Side-chain choices for a minibinder against a FecR domain protein

The target, a FecR domain-containing protein from Betaproteobacteria: MKIISRWFFIALLPIASAFAESSETVGHIQTLQGQAFIQRAGTTLPAAIGAELRKSDQIRTGKPAAVGIVLTDDTTISLGSNSELSLSDYAFEPKQSKFALSLKMIKGTFSYITGQIVKLSPDSARIQTPDATIAVRGTKLLVEIKD

The starting minibinder, 79 residues long: EEEFPTPESEITNITKVKRKEPPPGIHEVIEVEANDPEYGRFKLIFVYYKEDGKKVVKVNILNLDTGREYIFIFIYENQ

In silico complex, binder last:
């Protein structure tokens, strides 16, 4: 009979886990022109160069505006004016073979430069639009959503 | 010999594929129609060409039911 020893480790954890509201940082804003915002868990934050990005953040740009972001796998995404992007899912842990990149491009214009996720695990990267999902391939992708 | 990658999408139920005569400087043009049961009717135009030694695939996607249009330009290095 094994087992009981595993639960001893779990029973020792309750003290600190209540404060583990950590959001995994997935990237940062590298460039910014004009007005842009980060929507996070019901809160709107102004964008700023160096601002950390978390999973499930939505980035919005005004007009005129441009935002450049860099993810931890070196994926680079630029948003043009009147654009909305959601970082729906992200994981880059190559030592554990964990790869995920899901971007929801809601409206506007984007440039995308592929990083290590696409190079190491191309099937783990997807772009979603309002009515289509596109696999990410190649070195660079330009997207325009006309509505 | 010279193979262009084709981008993948989750648009389903393709009903028509037509290869068009490409204009000068264009490698290939393919028109696709689809009746996706979830998202509606689509017309896709794939334009294959080279620019600055790189393979390029431009995809225009028009949702005929909503009028929404997407432009995707995939740029491939020599790999």
């Amino acid at each position: 009979m094994k087992i009981i020893s595993r639960w001893f480790f779990i029973a020792l954890l309750p003290i600190a886990s209540a404060f583990a509201e950590s959001s995994e940082t997935v990237g940062h804003i590298q460039t910014l022109q004009g007005q842009a915002f980060i929507q996070r868990a019901g809160t709107t934050l102004p964008a700023a160069i160096g601002a950390e990005l978390r999973k499930s953040d939505q980035i919005r740009t005004g007009k005129p505006a441009a935002v450049g972001i860099v993810l931890t796998d070196d994926t680079t995404i630029s948003l043009g004016s009147n654009s909305e992007l959601s970082l729906s899912d992200y994981a880059f842990e190559p030592k554990q073979s964990k790869f995920a990149l899901s971007l929801k491009m809601i409206k506007g214009t984007f440039s995308y430069i592929t990083g290590q996720i696409v190079k190491l695990s191309p099937d783990s990267a997807r772009i979603q639009t309002p009515d289509a999902t596109i696999a990410v391939r190649g070195t660079k992708l330009l997207v325009e959503i006309k509505d | 010999e010279e193979e262009f990658p084709t981008p993948e999408s989750e648009i389903t139920n393709i009903t028509k594929v037509k290869r068009k005569e490409p204009p000068p400087g264009i490698h290939e043009v393919i028109e696709v129609e689809a009746n996706d049961p979830e998202y509606g009717r689509f017309k896709l135009i794939f334009v294959y060409y080279k620019e600055d030694g790189k393979k390029v695939v431009k995809v225009n996607i028009l949702n005929l039911d909503t009028g929404r249009e997407y432009i995707f330009i995939f740029i491939y290095e020599n790999q």

The site spans target residues R126 to D147. Binder strand 5 pairs with the target's last strand through backbone hydrogen bonds from E69, I71, I73 and I75. Between these, binder Y70 lies near the target's P130–D131 loop, while F72 and F74 cover a hydrophobic patch around target I134 and L141. In a binder loop, E8 and E10 form salt bridges with target R137 and R126.

All structures and outcomes here come from computational prediction, not measurement. Each candidate is made from, and compared with, the best design so far, called the incumbent.

1. Y76H leaves predicted binding about the same. Near the end of strand 5, histidine rests against target R137 and G138 just as tyrosine does, so either ring seems to serve. The starting design remains the incumbent.

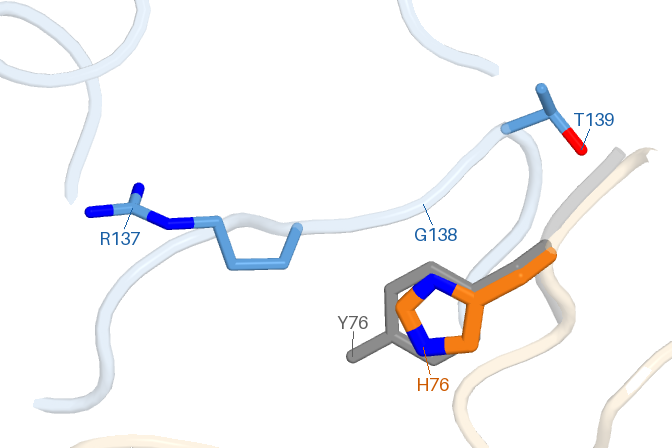
Y76H beside target R137, G138 and T139, with the old side chain gray, the new one orange and target residues blue. In every panel, a dashed line is a polar contact in that particular model; a bond that most other predictions lack is treated as absent in the text.

2. With Y70R, predicted binding is weaker. Tyrosine touches target T129, P130, D131 and I145, and hydrogen-bonds to D131. Arginine gives up the packing against P130 and D131, but forms salt bridges with D131 and D147 and bonds to the K146 backbone. These gains may not repay the cost of confining a long, charged side chain, and the change is dropped.

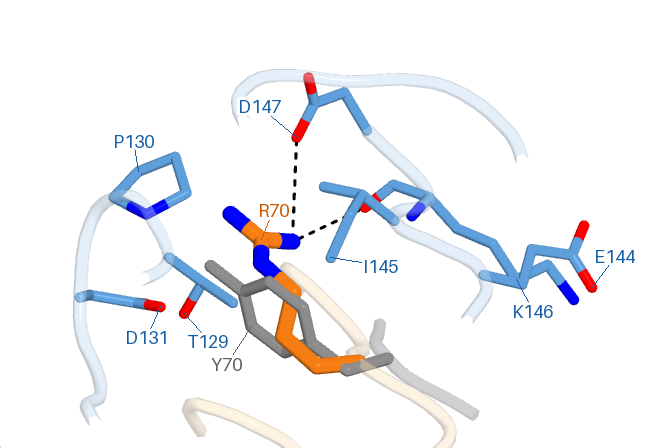
Y70R with target T129 to D131 and E144 to D147.

3. I73V makes little difference to computed binding. Valine keeps both the backbone hydrogen bond and the packing with target L142, so isoleucine's extra carbon appears dispensable. The incumbent stays.

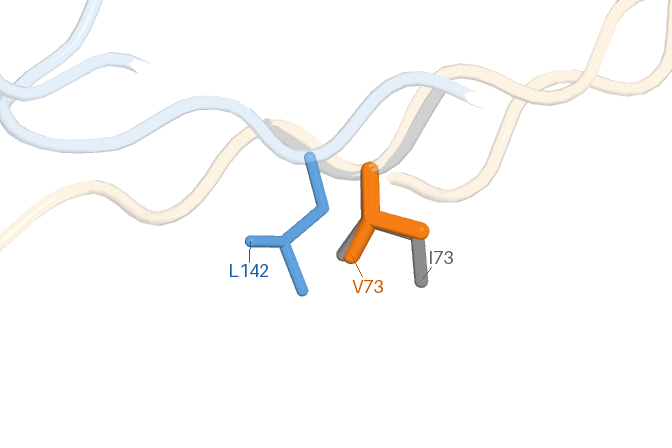
I73V next to target L142.

4. Computed binding holds steady with I71Y. The backbone bond to target E144 persists, and the ring adds packing against E144 and K146, while binder E69 stops leaning on K146. Added contact is not always an advantage, and I71 is retained.

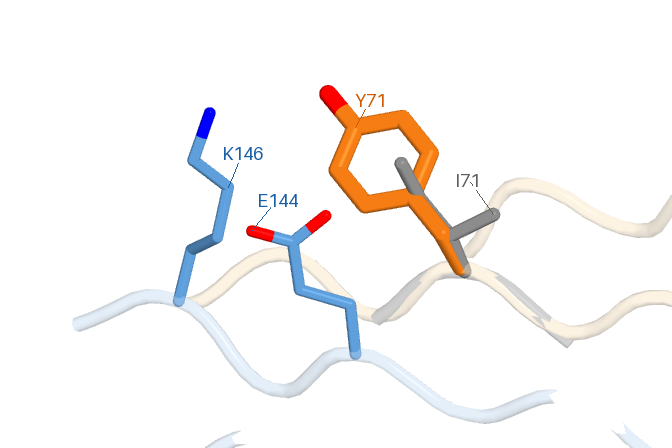
I71Y alongside target E144 and K146.

5. Y70T makes predicted binding stronger. Threonine keeps only the contact with target T129, losing even the hydrogen bond to D131. Its neighbours adjust: binder R68 now meets target I145, F72 reaches T129, and E69 trades packing for a salt bridge with K146, although Y39 leaves D131. A small, β-branched residue suits a strand and plausibly lets this one settle against the target. This candidate becomes the incumbent.

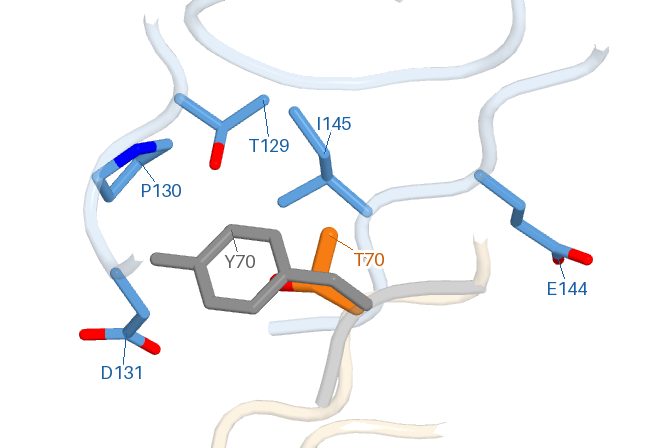
Y70T among target T129, P130, D131, E144 and I145.

6. Computed binding goes up with S9F. Serine in this binder loop only grazes target T133, whereas phenylalanine lies against A132 and I134. The ring probably extends the hydrophobic cover provided by binder F72 and F74, outweighing the loss of R68's contact with target I145. F9 is carried forward with T70.

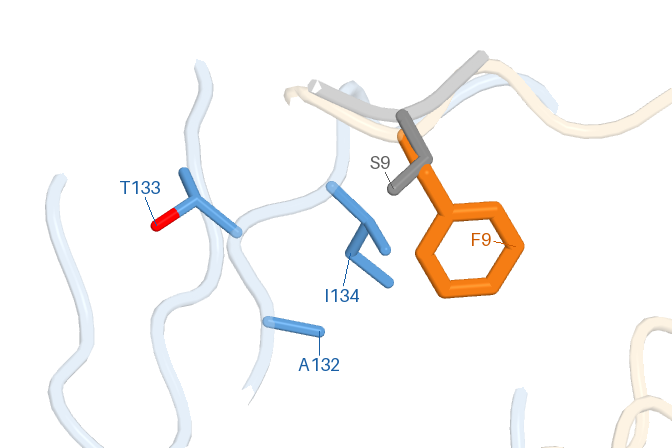
S9F near target A132, T133 and I134.

7. E69N has no appreciable effect on predicted binding. Asparagine keeps the backbone bond to target K146 but loses the salt bridge, and binder R68 regains target I145. The charge pair appears optional; the incumbent is unchanged.

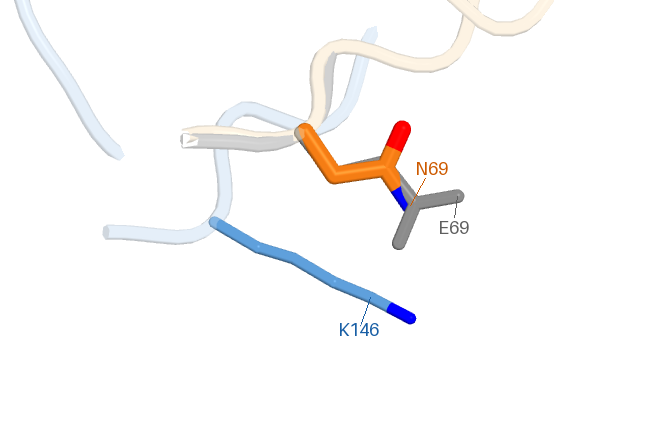
E69N beside target K146.

8. Predicted binding is stronger with I61L. On binder strand 4, isoleucine scarcely reaches target A132, while leucine sits against D131. Binder Y39 gains a hydrogen bond to target Q128 and contact with P130, and E8 packs against R137. Meanwhile binder F42, T70 and F72 lose contact with target D131, T129 and A132, respectively. Moving the side chain's branch point may improve the fit around the target loop. L61 joins the incumbent.

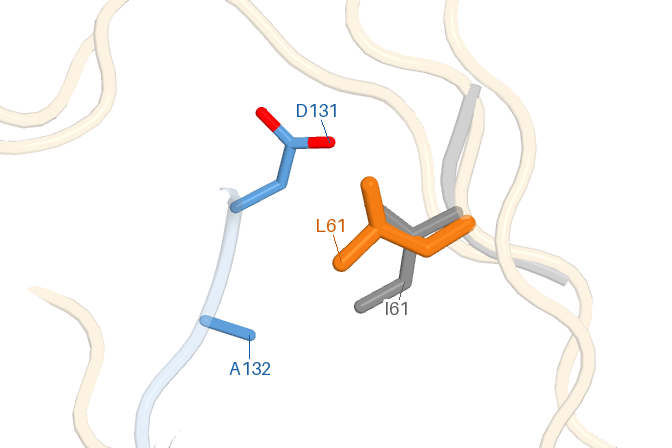
I61L with target D131 and A132.

9. After E10W, computed binding is essentially level. Tryptophan preserves the packing against target R126 and T133 and the backbone bond to T133, without the R126 salt bridge. Either that bridge adds little or the broad ring compensates. E10 stays.

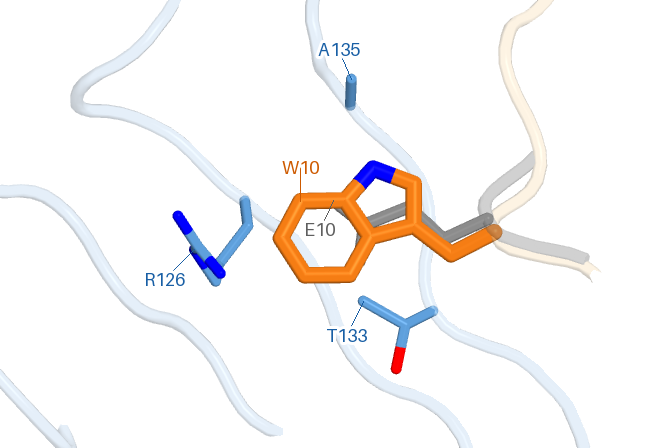
E10W by target R126, T133 and A135.

10. I71N yields much the same predicted binding. Packing against target K146 gives way to an added hydrogen bond with E144, and the strand pairing survives. A polar residue seems acceptable here, but it is not adopted.

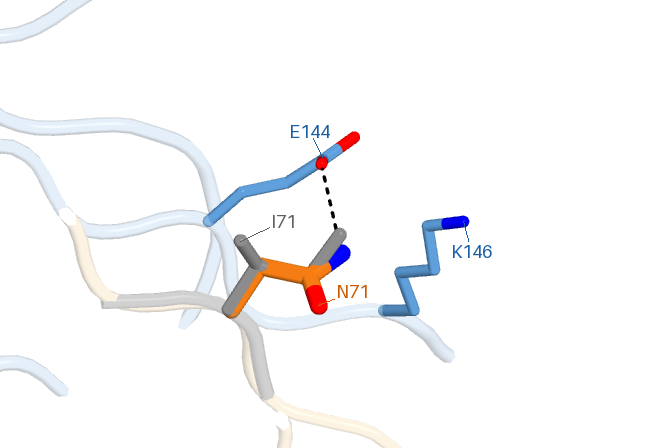
I71N next to target E144 and K146.

11. T70R sends computed binding sharply down. In the incumbent, threonine touches target I145. Arginine also reaches P130 and D131, forms salt bridges with D131 and D147, and bonds to the K146 backbone. However, binder Y39 loses its bond to target Q128, and R68 and E69 lose packing against P130 and K146. As in candidate 2, attractive charges do not rescue arginine, whose bulk probably displaces its neighbours. T70 is kept.

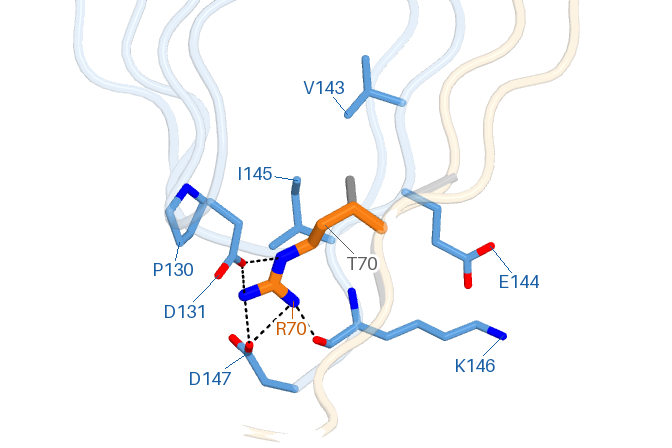
T70R amid target P130, D131 and V143 to D147.

12. With I71M, predicted binding hardly moves. Methionine leans on target E144 instead of K146 and keeps the backbone bond, the feature shared by every residue tried here. The incumbent stands.

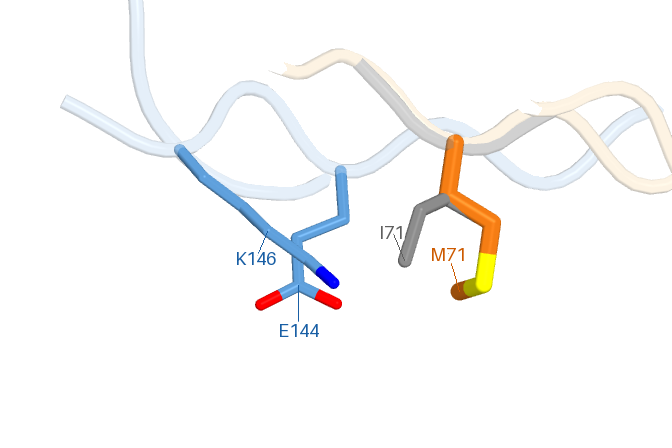
I71M near target E144 and K146.

13. F72R makes predicted binding far weaker. Phenylalanine nestles among target T129, I134, L141 and V143. Arginine abandons them, bonding to E144 through its backbone and a salt bridge while approaching the like charge of K146. Binder T70 picks up target D131, but N63 loses it, and Y39 loses its bond to Q128. Uncovering the hydrophobic patch is the likely main cost, and the change is discarded.

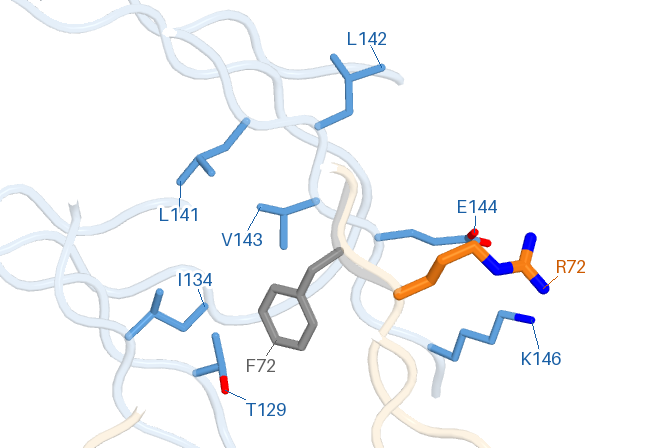
F72R with target T129, I134, L141 to E144 and K146.

14. I73L neither raises nor lowers computed binding noticeably. Leucine reproduces isoleucine's backbone bond and packing with target L142, suggesting that branching matters little here. I73 remains.

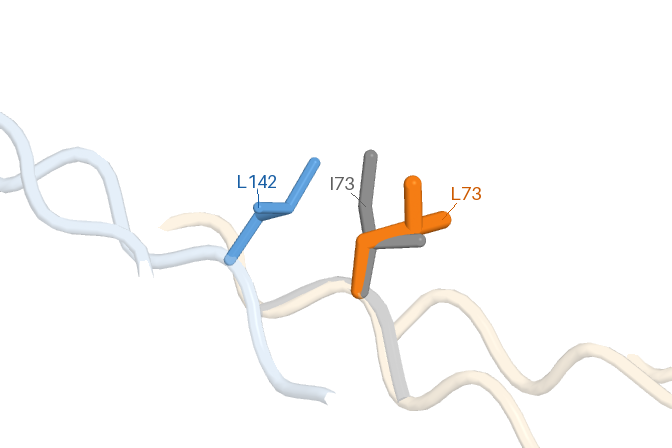
I73L beside target L142.

15. Predicted binding is about the same with P23G. Neither residue makes lasting contact with the target from this binder loop, which fits the neutral result. The incumbent keeps proline.

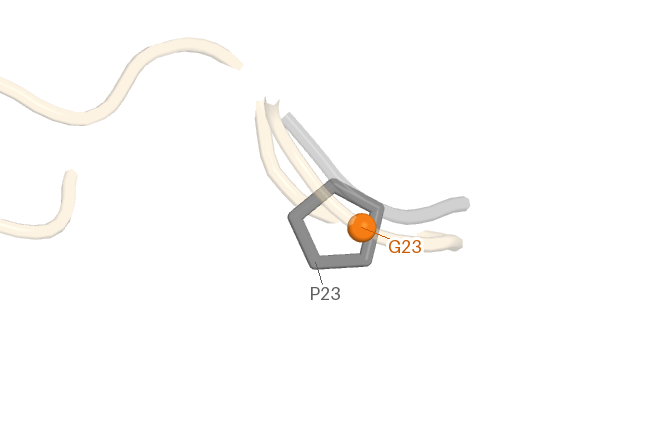
P23G, with no target residue close enough to be drawn.

16. L61N leaves computed binding roughly where it is. Leucine's packing against target D131 dwindles to a light touch on D131 and A132, so that packing alone is unlikely to explain candidate 8. Leucine and asparagine both lack isoleucine's β-branch, which may matter, but the contacts do not settle it. L61 stays.

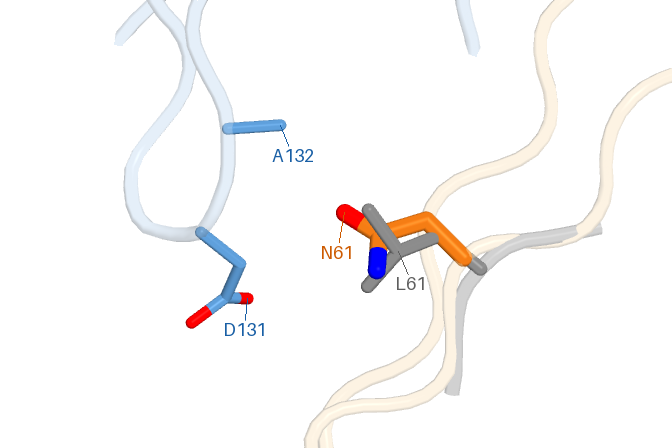
L61N by target D131 and A132.

17. I73K brings no real shift in predicted binding. Lysine maintains the backbone bond and still lies against target L142, presumably through the hydrocarbon part of its side chain. The incumbent is retained.

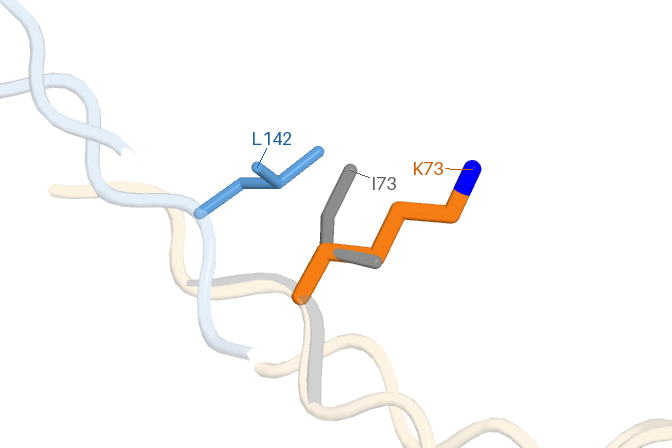
I73K alongside target L142.

18. Computed binding goes down with F72L. Leucine still contacts target I134, L141 and V143 but misses T129. Binder E8 and E10 lose packing against target R137 and R126, and Y39 loses its Q128 bond, though F42 regains D131. The penalty is milder than for arginine, suggesting that hydrophobicity supplies part of what is needed and the ring's size or shape the rest. F72 is kept.

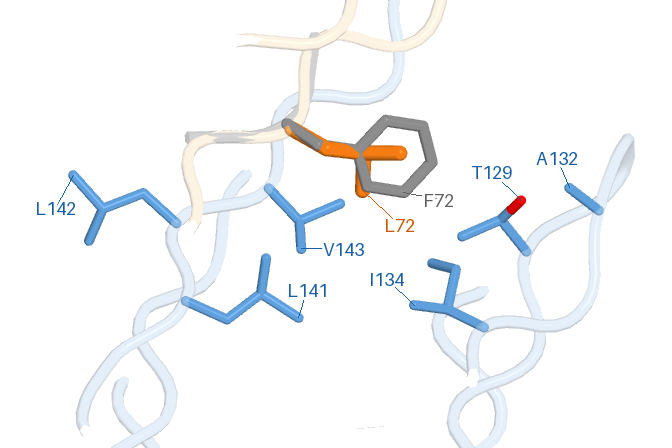
F72L among target T129, A132, I134 and L141 to V143.

The best design is candidate 8, carrying S9F+I61L+Y70T, and its predicted binding is far stronger than that of the start.

Its sequence: EEEFPTPEFEITNITKVKRKEPPPGIHEVIEVEANDPEYGRFKLIFVYYKEDGKKVVKVNLLNLDTGRETIFIFIYENQ

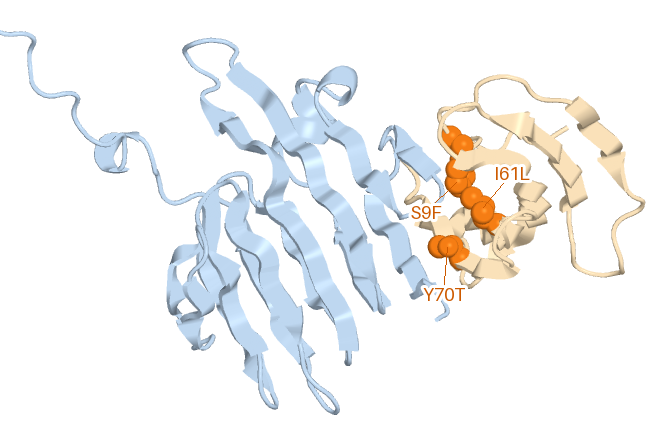
The whole final complex, with the target pale blue, the binder pale orange and the side chains of S9F+I61L+Y70T as orange spheres.

For this target, the predictions favor a binder strand paired along target K140 to K146 through the backbones of positions 69, 71, 73 and 75. The side chains tried at 69, 71 and 73 are interchangeable, and the salt bridges from binder 10 and 69 can each be given up. The hydrophobic patch is more selective: phenylalanine is preferred at binder 72 and 9, alongside F74, which is never varied.

Around the target's P130–D131 loop, the predictions favor a compact threonine at binder 70 and leucine or asparagine over isoleucine at 61, with Y39, N63 and R68 supplying polar contacts. They disfavor tyrosine at 70, a smaller aliphatic residue at 72, and above all arginine at either position, even when it makes new salt bridges.